# Varying a nanobody against an Actinomycetes response regulatory domain-containing protein

Target sequence: MTMDAPHVLVVEDEQDVSNLLSQHLRGLGCRVDVAATGEGGMERAFADPPDLAIVDILLPGIDGREVIRRLRADDRTSGCRIAVFSVLDPQDLTDLAADAMLAKPFRRAAVAQLVDSFARRPEED

Starting nanobody, numbered sequentially rather than by an antibody scheme: EVQVVESGGGLVQPGGSLRLSCAASGFSFSSSNSIVGWYRQAPGNQHERVAIINYDGSTDYPDSVKGRFTISRDNAKNTGYLQMNSLKSEDTAVYYCATGRQIGGITFRPYWGQGTQVTVSS

The two are predicted to dock like this:
Amino acid sequence: MTMDAPHVLVVEDEQDVSNLLSQHLRGLGCRVDVAATGEGGMERAFADPPDLAIVDILLPGIDGREVIRRLRADDRTSGCRIAVFSVLDPQDLTDLAADAMLAKPFRRAAVAQLVDSFARRPEED
Amino acid sequence: EVQVVESGGGLVQPGGSLRLSCAASGFSFSSSNSIVGWYRQAPGNQHERVAIINYDGSTDYPDSVKGRFTISRDNAKNTGYLQMNSLKSEDTAVYYCATGRQIGGITFRPYWGQGTQVTVSS
Repeated sequence: MTMDAPHVLVVEDEQDVSNLLSQHLRGLGCRVDVAATGEGGMERAFADPPDLAIVDILLPGIDGREVIRRLRADDRTSGCRIAVFSVLDPQDLTDLAADAMLAKPFRRAAVAQLVDSFARRPEED
Repeated sequence: EVQVVESGGGLVQPGGSLRLSCAASGFSFSSSNSIVGWYRQAPGNQHERVAIINYDGSTDYPDSVKGRFTISRDNAKNTGYLQMNSLKSEDTAVYYCATGRQIGGITFRPYWGQGTQVTVSS
């Protein structure tokens, strides 16, 4: 069974959170890459651009806001949709130019909605 | 095709009141989860959030307006409201309405209006 799975990058430093999020994403048929740091997340995204990046704002070292800025600035990731993973208000979405926000804690249904809205492509021509 | 239009701004004395309206079209409050927010911007400043009302009716305000401003919504009229009481000169700004979908734990990028001027001056 072969098909193009939606590709999702998760940038999250808390292992139990990233594991749970990845479990939900993989259960939805996504190919999932995980990075525990902003720098690692950017390296993975530039090497293998995802359809959707889910980026925690609160990261050690280079923070998630900087990750988002750099993903937006680079042509390799210009087609990547971005969701912030945090409790934020809509003004932060505007300031970060993010497409959506996934709240903590999250439910499987919210993860499914995010994938359907931003990671799955319309069918091929 | 989604439009958000603010109205109700104007000139008012310190201590006075104004009620702003936020009319949305091309997007239904009743048939979609929605969040309504009011923001303001004075010249040279960034946007400041002044009120949010979520689909479940919960609200949030910064300390600068808490107790003086009240956000509400009428889903049947597809309209949000900001009641501003005890207005101060520092409330002078262009006020913007933002509305967007909120589905479960996902908040989508909002639609913004063009703003309505509020001027508090003696």

Every structure and effect described here is a computed prediction, with no binding measurements behind it.

## Round 1: Ile106Thr

With Ile106Thr, the nanobody is predicted to bind far worse than the starting design. Ile106, in the binder's CDR3 loop, nestles against the target's Leu102, Ala110, Gln113 and Leu114. Threonine is smaller and carries a hydroxyl, probably a poor match for this mostly nonpolar patch. The variant has no reliable placement on the target, so the start remains the working design.

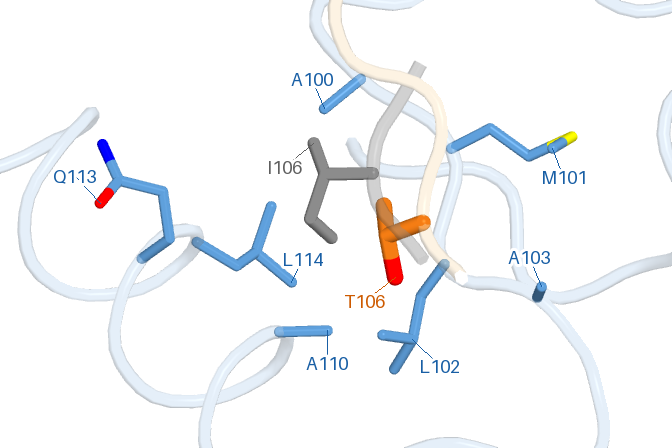
Ile106Thr, with the old side chain gray, the new one orange, and target residues including Leu102, Ala110 and Leu114 blue. These views use one predicted model apiece and draw its polar contacts as dashes; the text goes by what most predictions agree on, which may be fewer bonds.

## Round 2: Ile106Val/Thr107Asn/Phe108Tyr

The modelled interface deteriorates with Ile106Val/Thr107Asn/Phe108Tyr. In the working design's CDR3, Thr107 lies against target Met101, their backbones hydrogen bonded, while Phe108 rests on target Ser117 and Phe118. Valine trims a carbon from position 106, and the other two changes add polarity. Any of them could explain why the binding mode becomes uncertain.

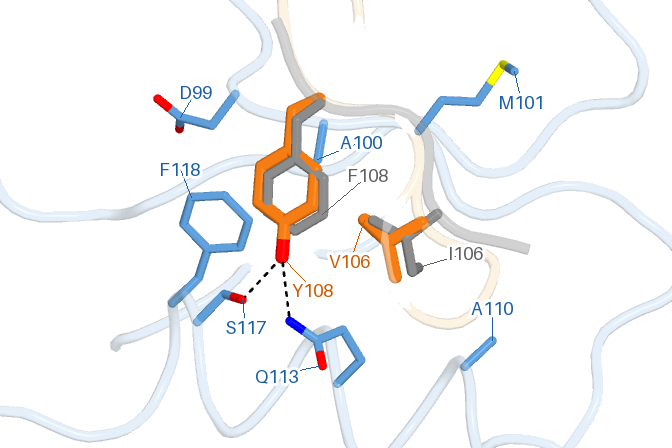
Ile106Val and Phe108Tyr, with target Met101, Gln113, Ser117 and Phe118.

## Round 3: Ile106Leu

Ile106Leu is predicted to be strongly deleterious. Leucine matches isoleucine in size and greasiness but branches one carbon farther from the backbone, and no convincing complex forms. In this design, hydrophobicity alone seems insufficient to seat the loop against target Leu102 and Leu114.

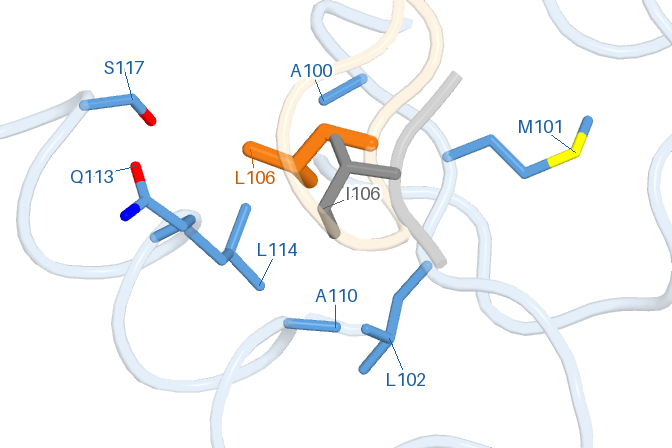
Ile106Leu beside target Leu102, Ala110, Gln113 and Leu114.

## Round 4: Ile52Arg/Ile103Asn/Arg109Asn

Predicted binding is much worse with Ile52Arg/Ile103Asn/Arg109Asn. Binder Ile52, in CDR2, has no consistent contact, while Ile103 in CDR3 leans on target Gln113. Binder Arg109 forms a salt bridge and a backbone hydrogen bond with target Asp99, and also bonds to the backbone of target Ala97 and Ala98.

Asparagine lacks arginine's reach and charge, a loss that plausibly outweighs any relief of repulsion from the target's nearby Arg72. The variant's position is unresolved, however, and the three effects cannot be separated.

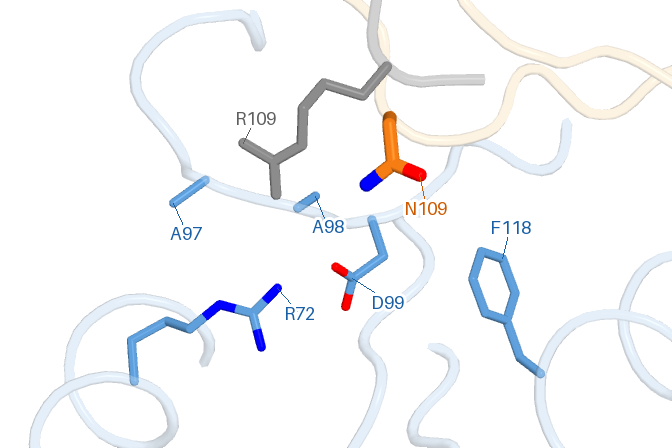
Arg109Asn, with target Arg72, Ala97, Ala98 and Asp99.

## Round 5: Ile103Gln/Gly105Asp/Ile106Gly

Under Ile103Gln/Gly105Asp/Ile106Gly, the modelled interface deteriorates sharply. Binder Gly105 makes a backbone hydrogen bond with target Ala103, and aspartate brings a charge to that close approach. Meanwhile, binder position 103 turns polar and 106 loses its side chain. Stripping so much nonpolar surface from CDR3 may be why no dependable complex emerges.

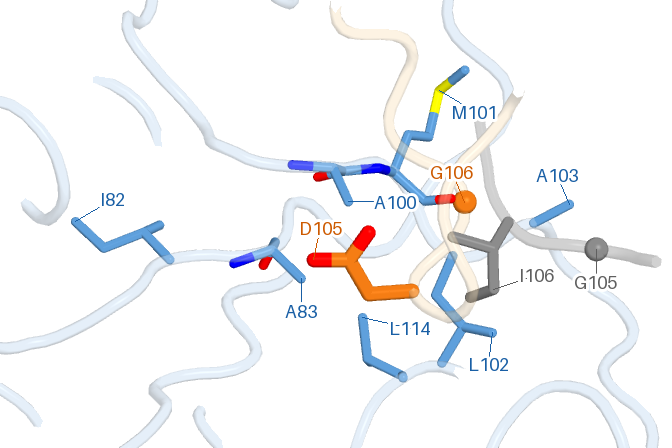
Ile106Gly and Gly105Asp, overlaid on the earlier design's pose, with target Leu102, Ala103 and Leu114.

## Round 6: Ile35Gly/Thr107Ile/Phe108Ala

The Ile35Gly/Thr107Ile/Phe108Ala variant is predicted to bind far worse. Alanine removes the ring that covers target Ser117 and Phe118, and isoleucine removes the hydroxyl at binder position 107. Ile35, in CDR1, has no regular target partner, though glycine could loosen its loop. With no trustworthy placement, the cost cannot be assigned to one change.

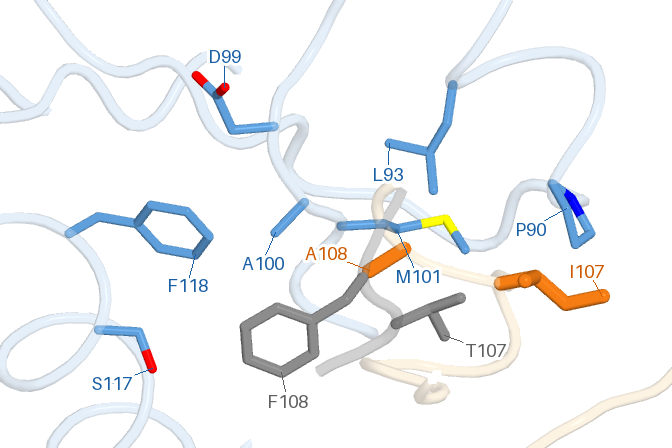
Phe108Ala and Thr107Ile, overlaid on the earlier design's pose, with target Met101, Ser117 and Phe118.

## Round 7: Thr107Phe

On its own, Thr107Phe is predicted to be deleterious. The hydrogen bond to target Met101 uses backbone atoms, which phenylalanine also has, yet the docking becomes uncertain. Threonine's branched side chain favors an extended backbone, so it may help CDR3 line up with the target's strand.

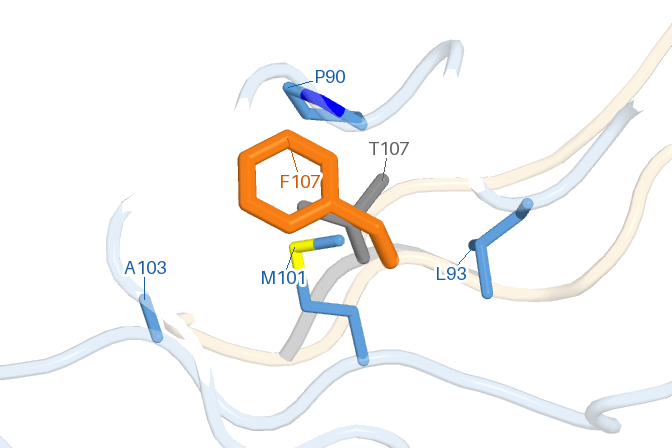
Thr107Phe near target Pro90, Leu93 and Met101.

## Round 8: Ile103Pro/Thr107Ser/Phe108Leu

A large deterioration of the modelled interface follows Ile103Pro/Thr107Ser/Phe108Leu. Proline constrains the loop where it meets target Gln113, serine drops a methyl group beside target Met101, and leucine offers target Phe118 no aromatic partner. Each could weaken the fit, but the complex is too uncertain to say which does.

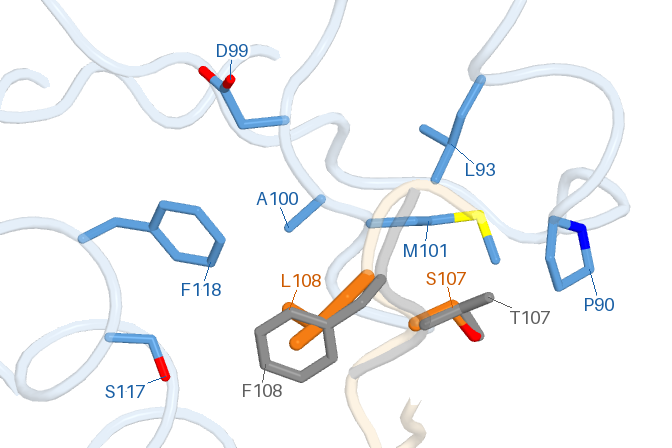
Phe108Leu and Thr107Ser, with target Met101, Ser117 and Phe118.

## Round 9: Thr107Leu/Phe108Thr/Arg109Leu

Thr107Leu/Phe108Thr/Arg109Leu is predicted to be highly deleterious. This stretch of CDR3 normally pairs with the target's backbone at Met101 and Asp99. The variant gives up both its aromatic ring and the charge that complements Asp99, and finds no clear binding mode. Two added leucines apparently cannot compensate.

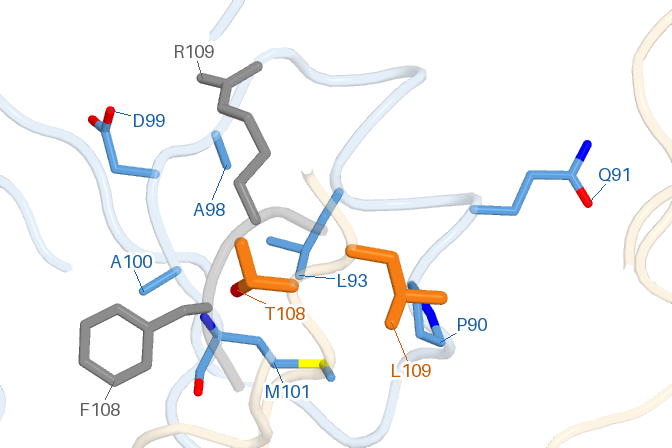
Arg109Leu and Phe108Thr, overlaid on the earlier design's pose, with target Leu93, Asp99 and Met101.

## Round 10: Thr107Gly

The single change Thr107Gly makes predicted binding far worse. Glycine leaves no side chain to rest on target Met101 and makes the backbone more flexible. Both could undermine strand pairing, which would explain why the nanobody no longer settles in a definite position. The working design is still the starting sequence.

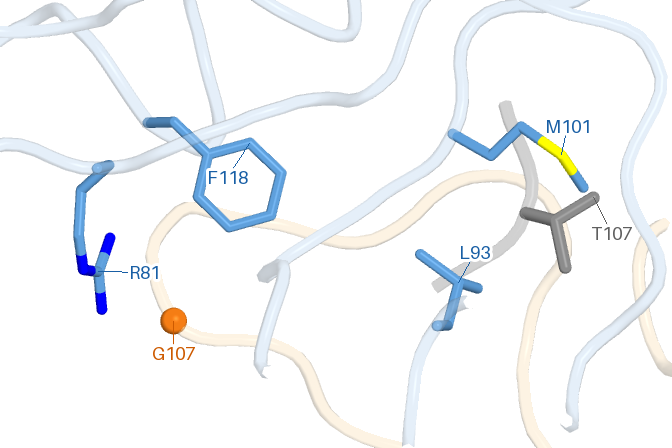
Thr107Gly, overlaid on the earlier design's pose, with target Leu93 and Met101.

## Round 11: Ile35Tyr/Gly105Ala/Ile106Leu

With Ile35Tyr/Gly105Ala/Ile106Leu, the nanobody is predicted to bind far better, and all three changes enter the working design. Binder Tyr35 reaches target Pro90, a contact isoleucine did not make; aromatic faces often sit well against proline rings. Binder Ala105 keeps the backbone bond to target Ala103 and adds packing against that residue and target Phe106.

Binder Leu106 touches target Gln113 and Leu114, without isoleucine's contacts to Leu102 and Ala110. Elsewhere, framework Tyr39 gains packing and a hydrogen bond with target Asp89, while binder Arg109 stops resting on target Ala97. Since Ile106Leu alone fares badly in round 3, one or both of its companions probably supply the gain or allow leucine to fit.

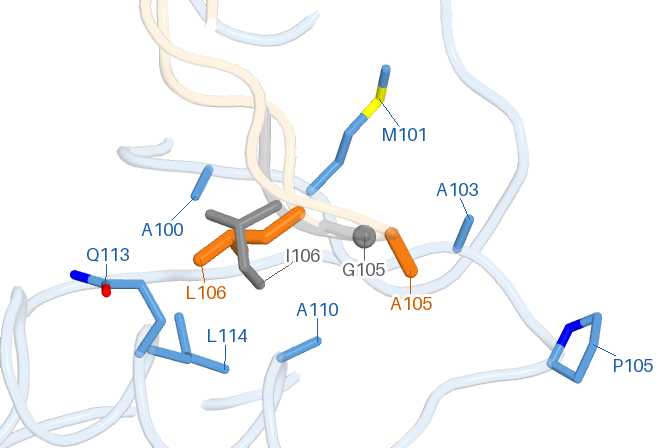
Ile106Leu and Gly105Ala, with target Ala103, Gln113 and Leu114.

## Round 12: Ile103His

Ile103His is predicted to be beneficial and is carried forward. Both the old and new side chains lie against target Gln113. Histidine's polar ring may suit the glutamine amide better, but the unchanged contact does not explain the gain.

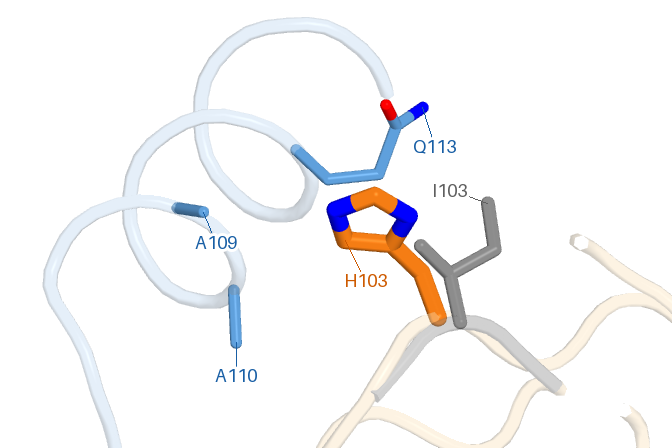
Ile103His beside target Ala109, Ala110 and Gln113.

## Round 13: Tyr35Met/Leu106Ile/Phe108Met

The modelled interface deteriorates greatly with Tyr35Met/Leu106Ile/Phe108Met, and the working design stays as it is. Flexible methionines replace the rings that meet target Pro90 and Phe118, and the complex becomes poorly defined. Losing those flat surfaces is a likely cause, although the return to isoleucine at binder position 106 may also matter.

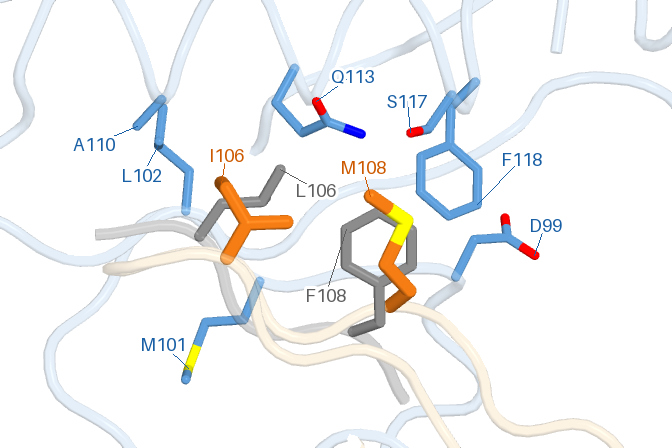
Leu106Ile and Phe108Met, with target Leu102, Gln113, Ser117 and Phe118.

## Round 14: Ser31Phe/Tyr55Ser/Ala105Gly

The modelled interface improves with Ser31Phe/Tyr55Ser/Ala105Gly, which becomes the working design. Binder positions 31 in CDR1 and 55 in CDR2 make no lasting target contact before or after. Glycine at 105 gives up alanine's packing on target Ala103 and Phe106 but keeps the backbone bond, and binder Leu106 now reaches target Leu102.

The loop may be settling more snugly, though indirect effects of the other two changes are also possible. Alanine's extra contacts are evidently dispensable here.

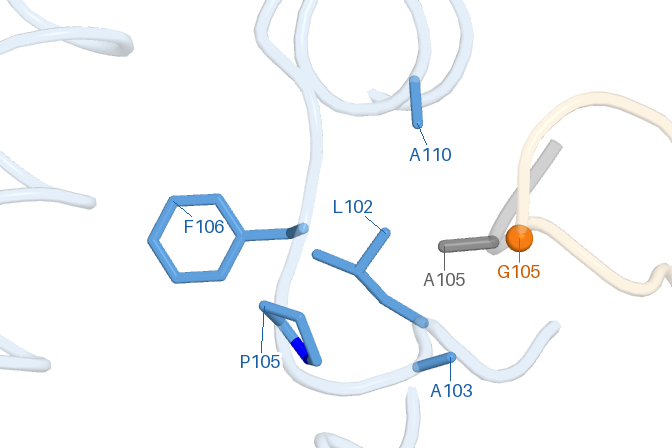
Ala105Gly, with target Leu102, Ala103 and Phe106.

## Round 15: Arg101Lys/Leu106Ile/Pro110Asp

Arg101Lys/Leu106Ile/Pro110Asp is predicted to bind much worse and is not kept. In CDR3, Arg101 only grazes target Gln113, Leu106 sits against target Leu102, Gln113 and Leu114, and Pro110 meets target Pro90. Aspartate replaces a rigid, nonpolar ring with a charge, which could spoil both packing and loop shape. No credible complex is available to test that idea, and the other changes may contribute.

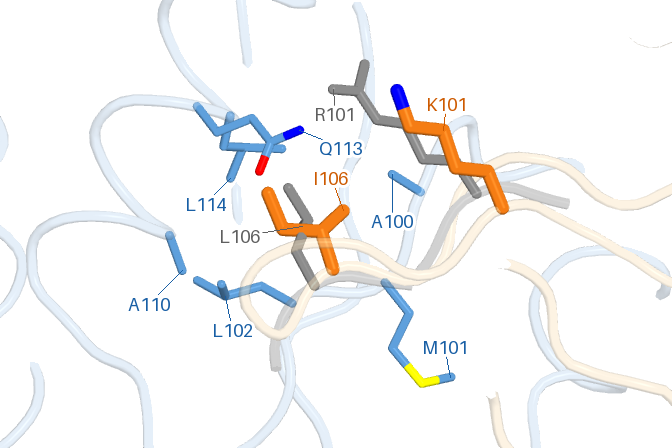
Leu106Ile and Arg101Lys, with target Leu102, Gln113 and Leu114.

## Round 16: Thr107Phe/Phe108Leu/Arg109Lys

The combination Thr107Phe/Phe108Leu/Arg109Lys is predicted to be strongly deleterious and is dropped. Binder Phe107 keeps its hold on target Met101 and adds Pro90, but binder Leu108 retains only target Phe118, losing Ser117. Where binder Arg109 lay along target Leu93, Thr94, Ala98 and Asp99, lysine merely brushes Leu93 and Asp99. The salt bridge and hydrogen bonds disappear, suggesting that positive charge alone is not enough.

Binder His103 picks up contact with target Gln113, but binder Ile52 and Pro110 lose target Pro90, and Leu106 loses target Leu102. The new ring at 107 may gain its contact at its neighbors' expense.

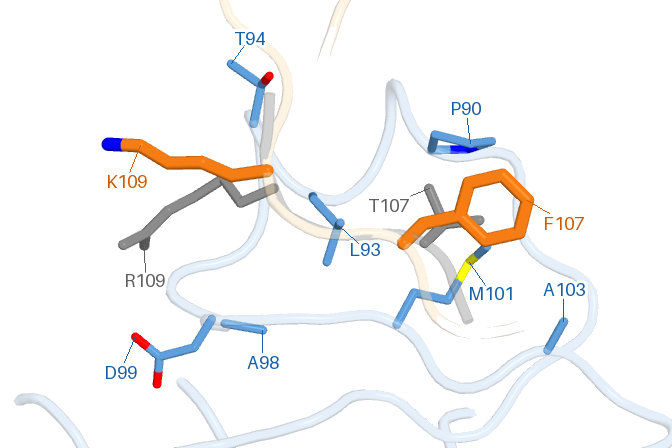
Arg109Lys and Thr107Phe, with target Pro90, Leu93, Asp99 and Met101.

## The resulting design: Ser31Phe/Ile35Tyr/Tyr55Ser/Ile103His/Ile106Leu

The best design overall comes from round 14: EVQVVESGGGLVQPGGSLRLSCAASGFSFSFSNSYVGWYRQAPGNQHERVAIINSDGSTDYPDSVKGRFTISRDNAKNTGYLQMNSLKSEDTAVYYCATGRQHGGLTFRPYWGQGTQVTVSS

It is predicted to bind far better than the start, and its interface is modelled with confidence.

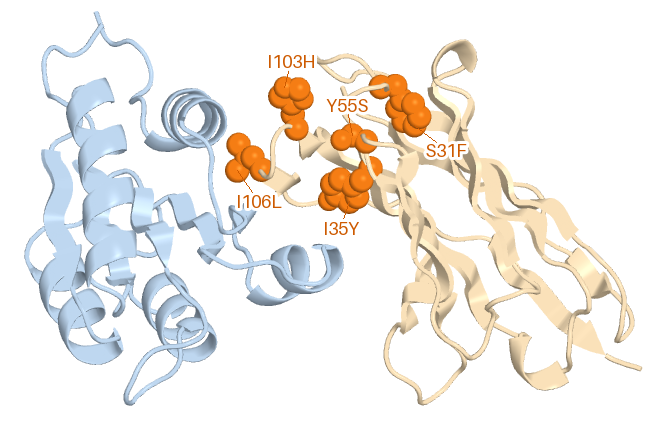
The whole final complex, with the target pale blue, the binder pale orange, and side chains that differ from the start as orange spheres.

## What this target wants from a binder

The predictions favor a CDR3 that runs along the target's strand, with binder positions 105, 107 and 109 bonding to the backbone of target Ala103, Met101 and Asp99. The preferred side chains are a small residue at 105, threonine at 107, phenylalanine at 108 against target Phe118, and arginine at 109 for the salt bridge. Position 106 suits a bulky aliphatic residue facing target Leu102 and Leu114, with leucine's success depending on its companions. At 103, histidine is favored over isoleucine.

A second patch surrounds target Pro90, which meets binder Tyr35, Ile52 and Pro110. Nearby, framework Tyr39 and Arg49 give target Asp89 a hydrogen bond and a salt bridge, while framework His47 rests on target Gln91 and Trp112 bonds to target Thr94.

The predictions argue against threonine at binder position 106 and glycine or phenylalanine at 107. Every variant that replaces binder Phe108, Arg109 or Pro110 is also predicted to bind worse, though those changes are only seen in combination with others.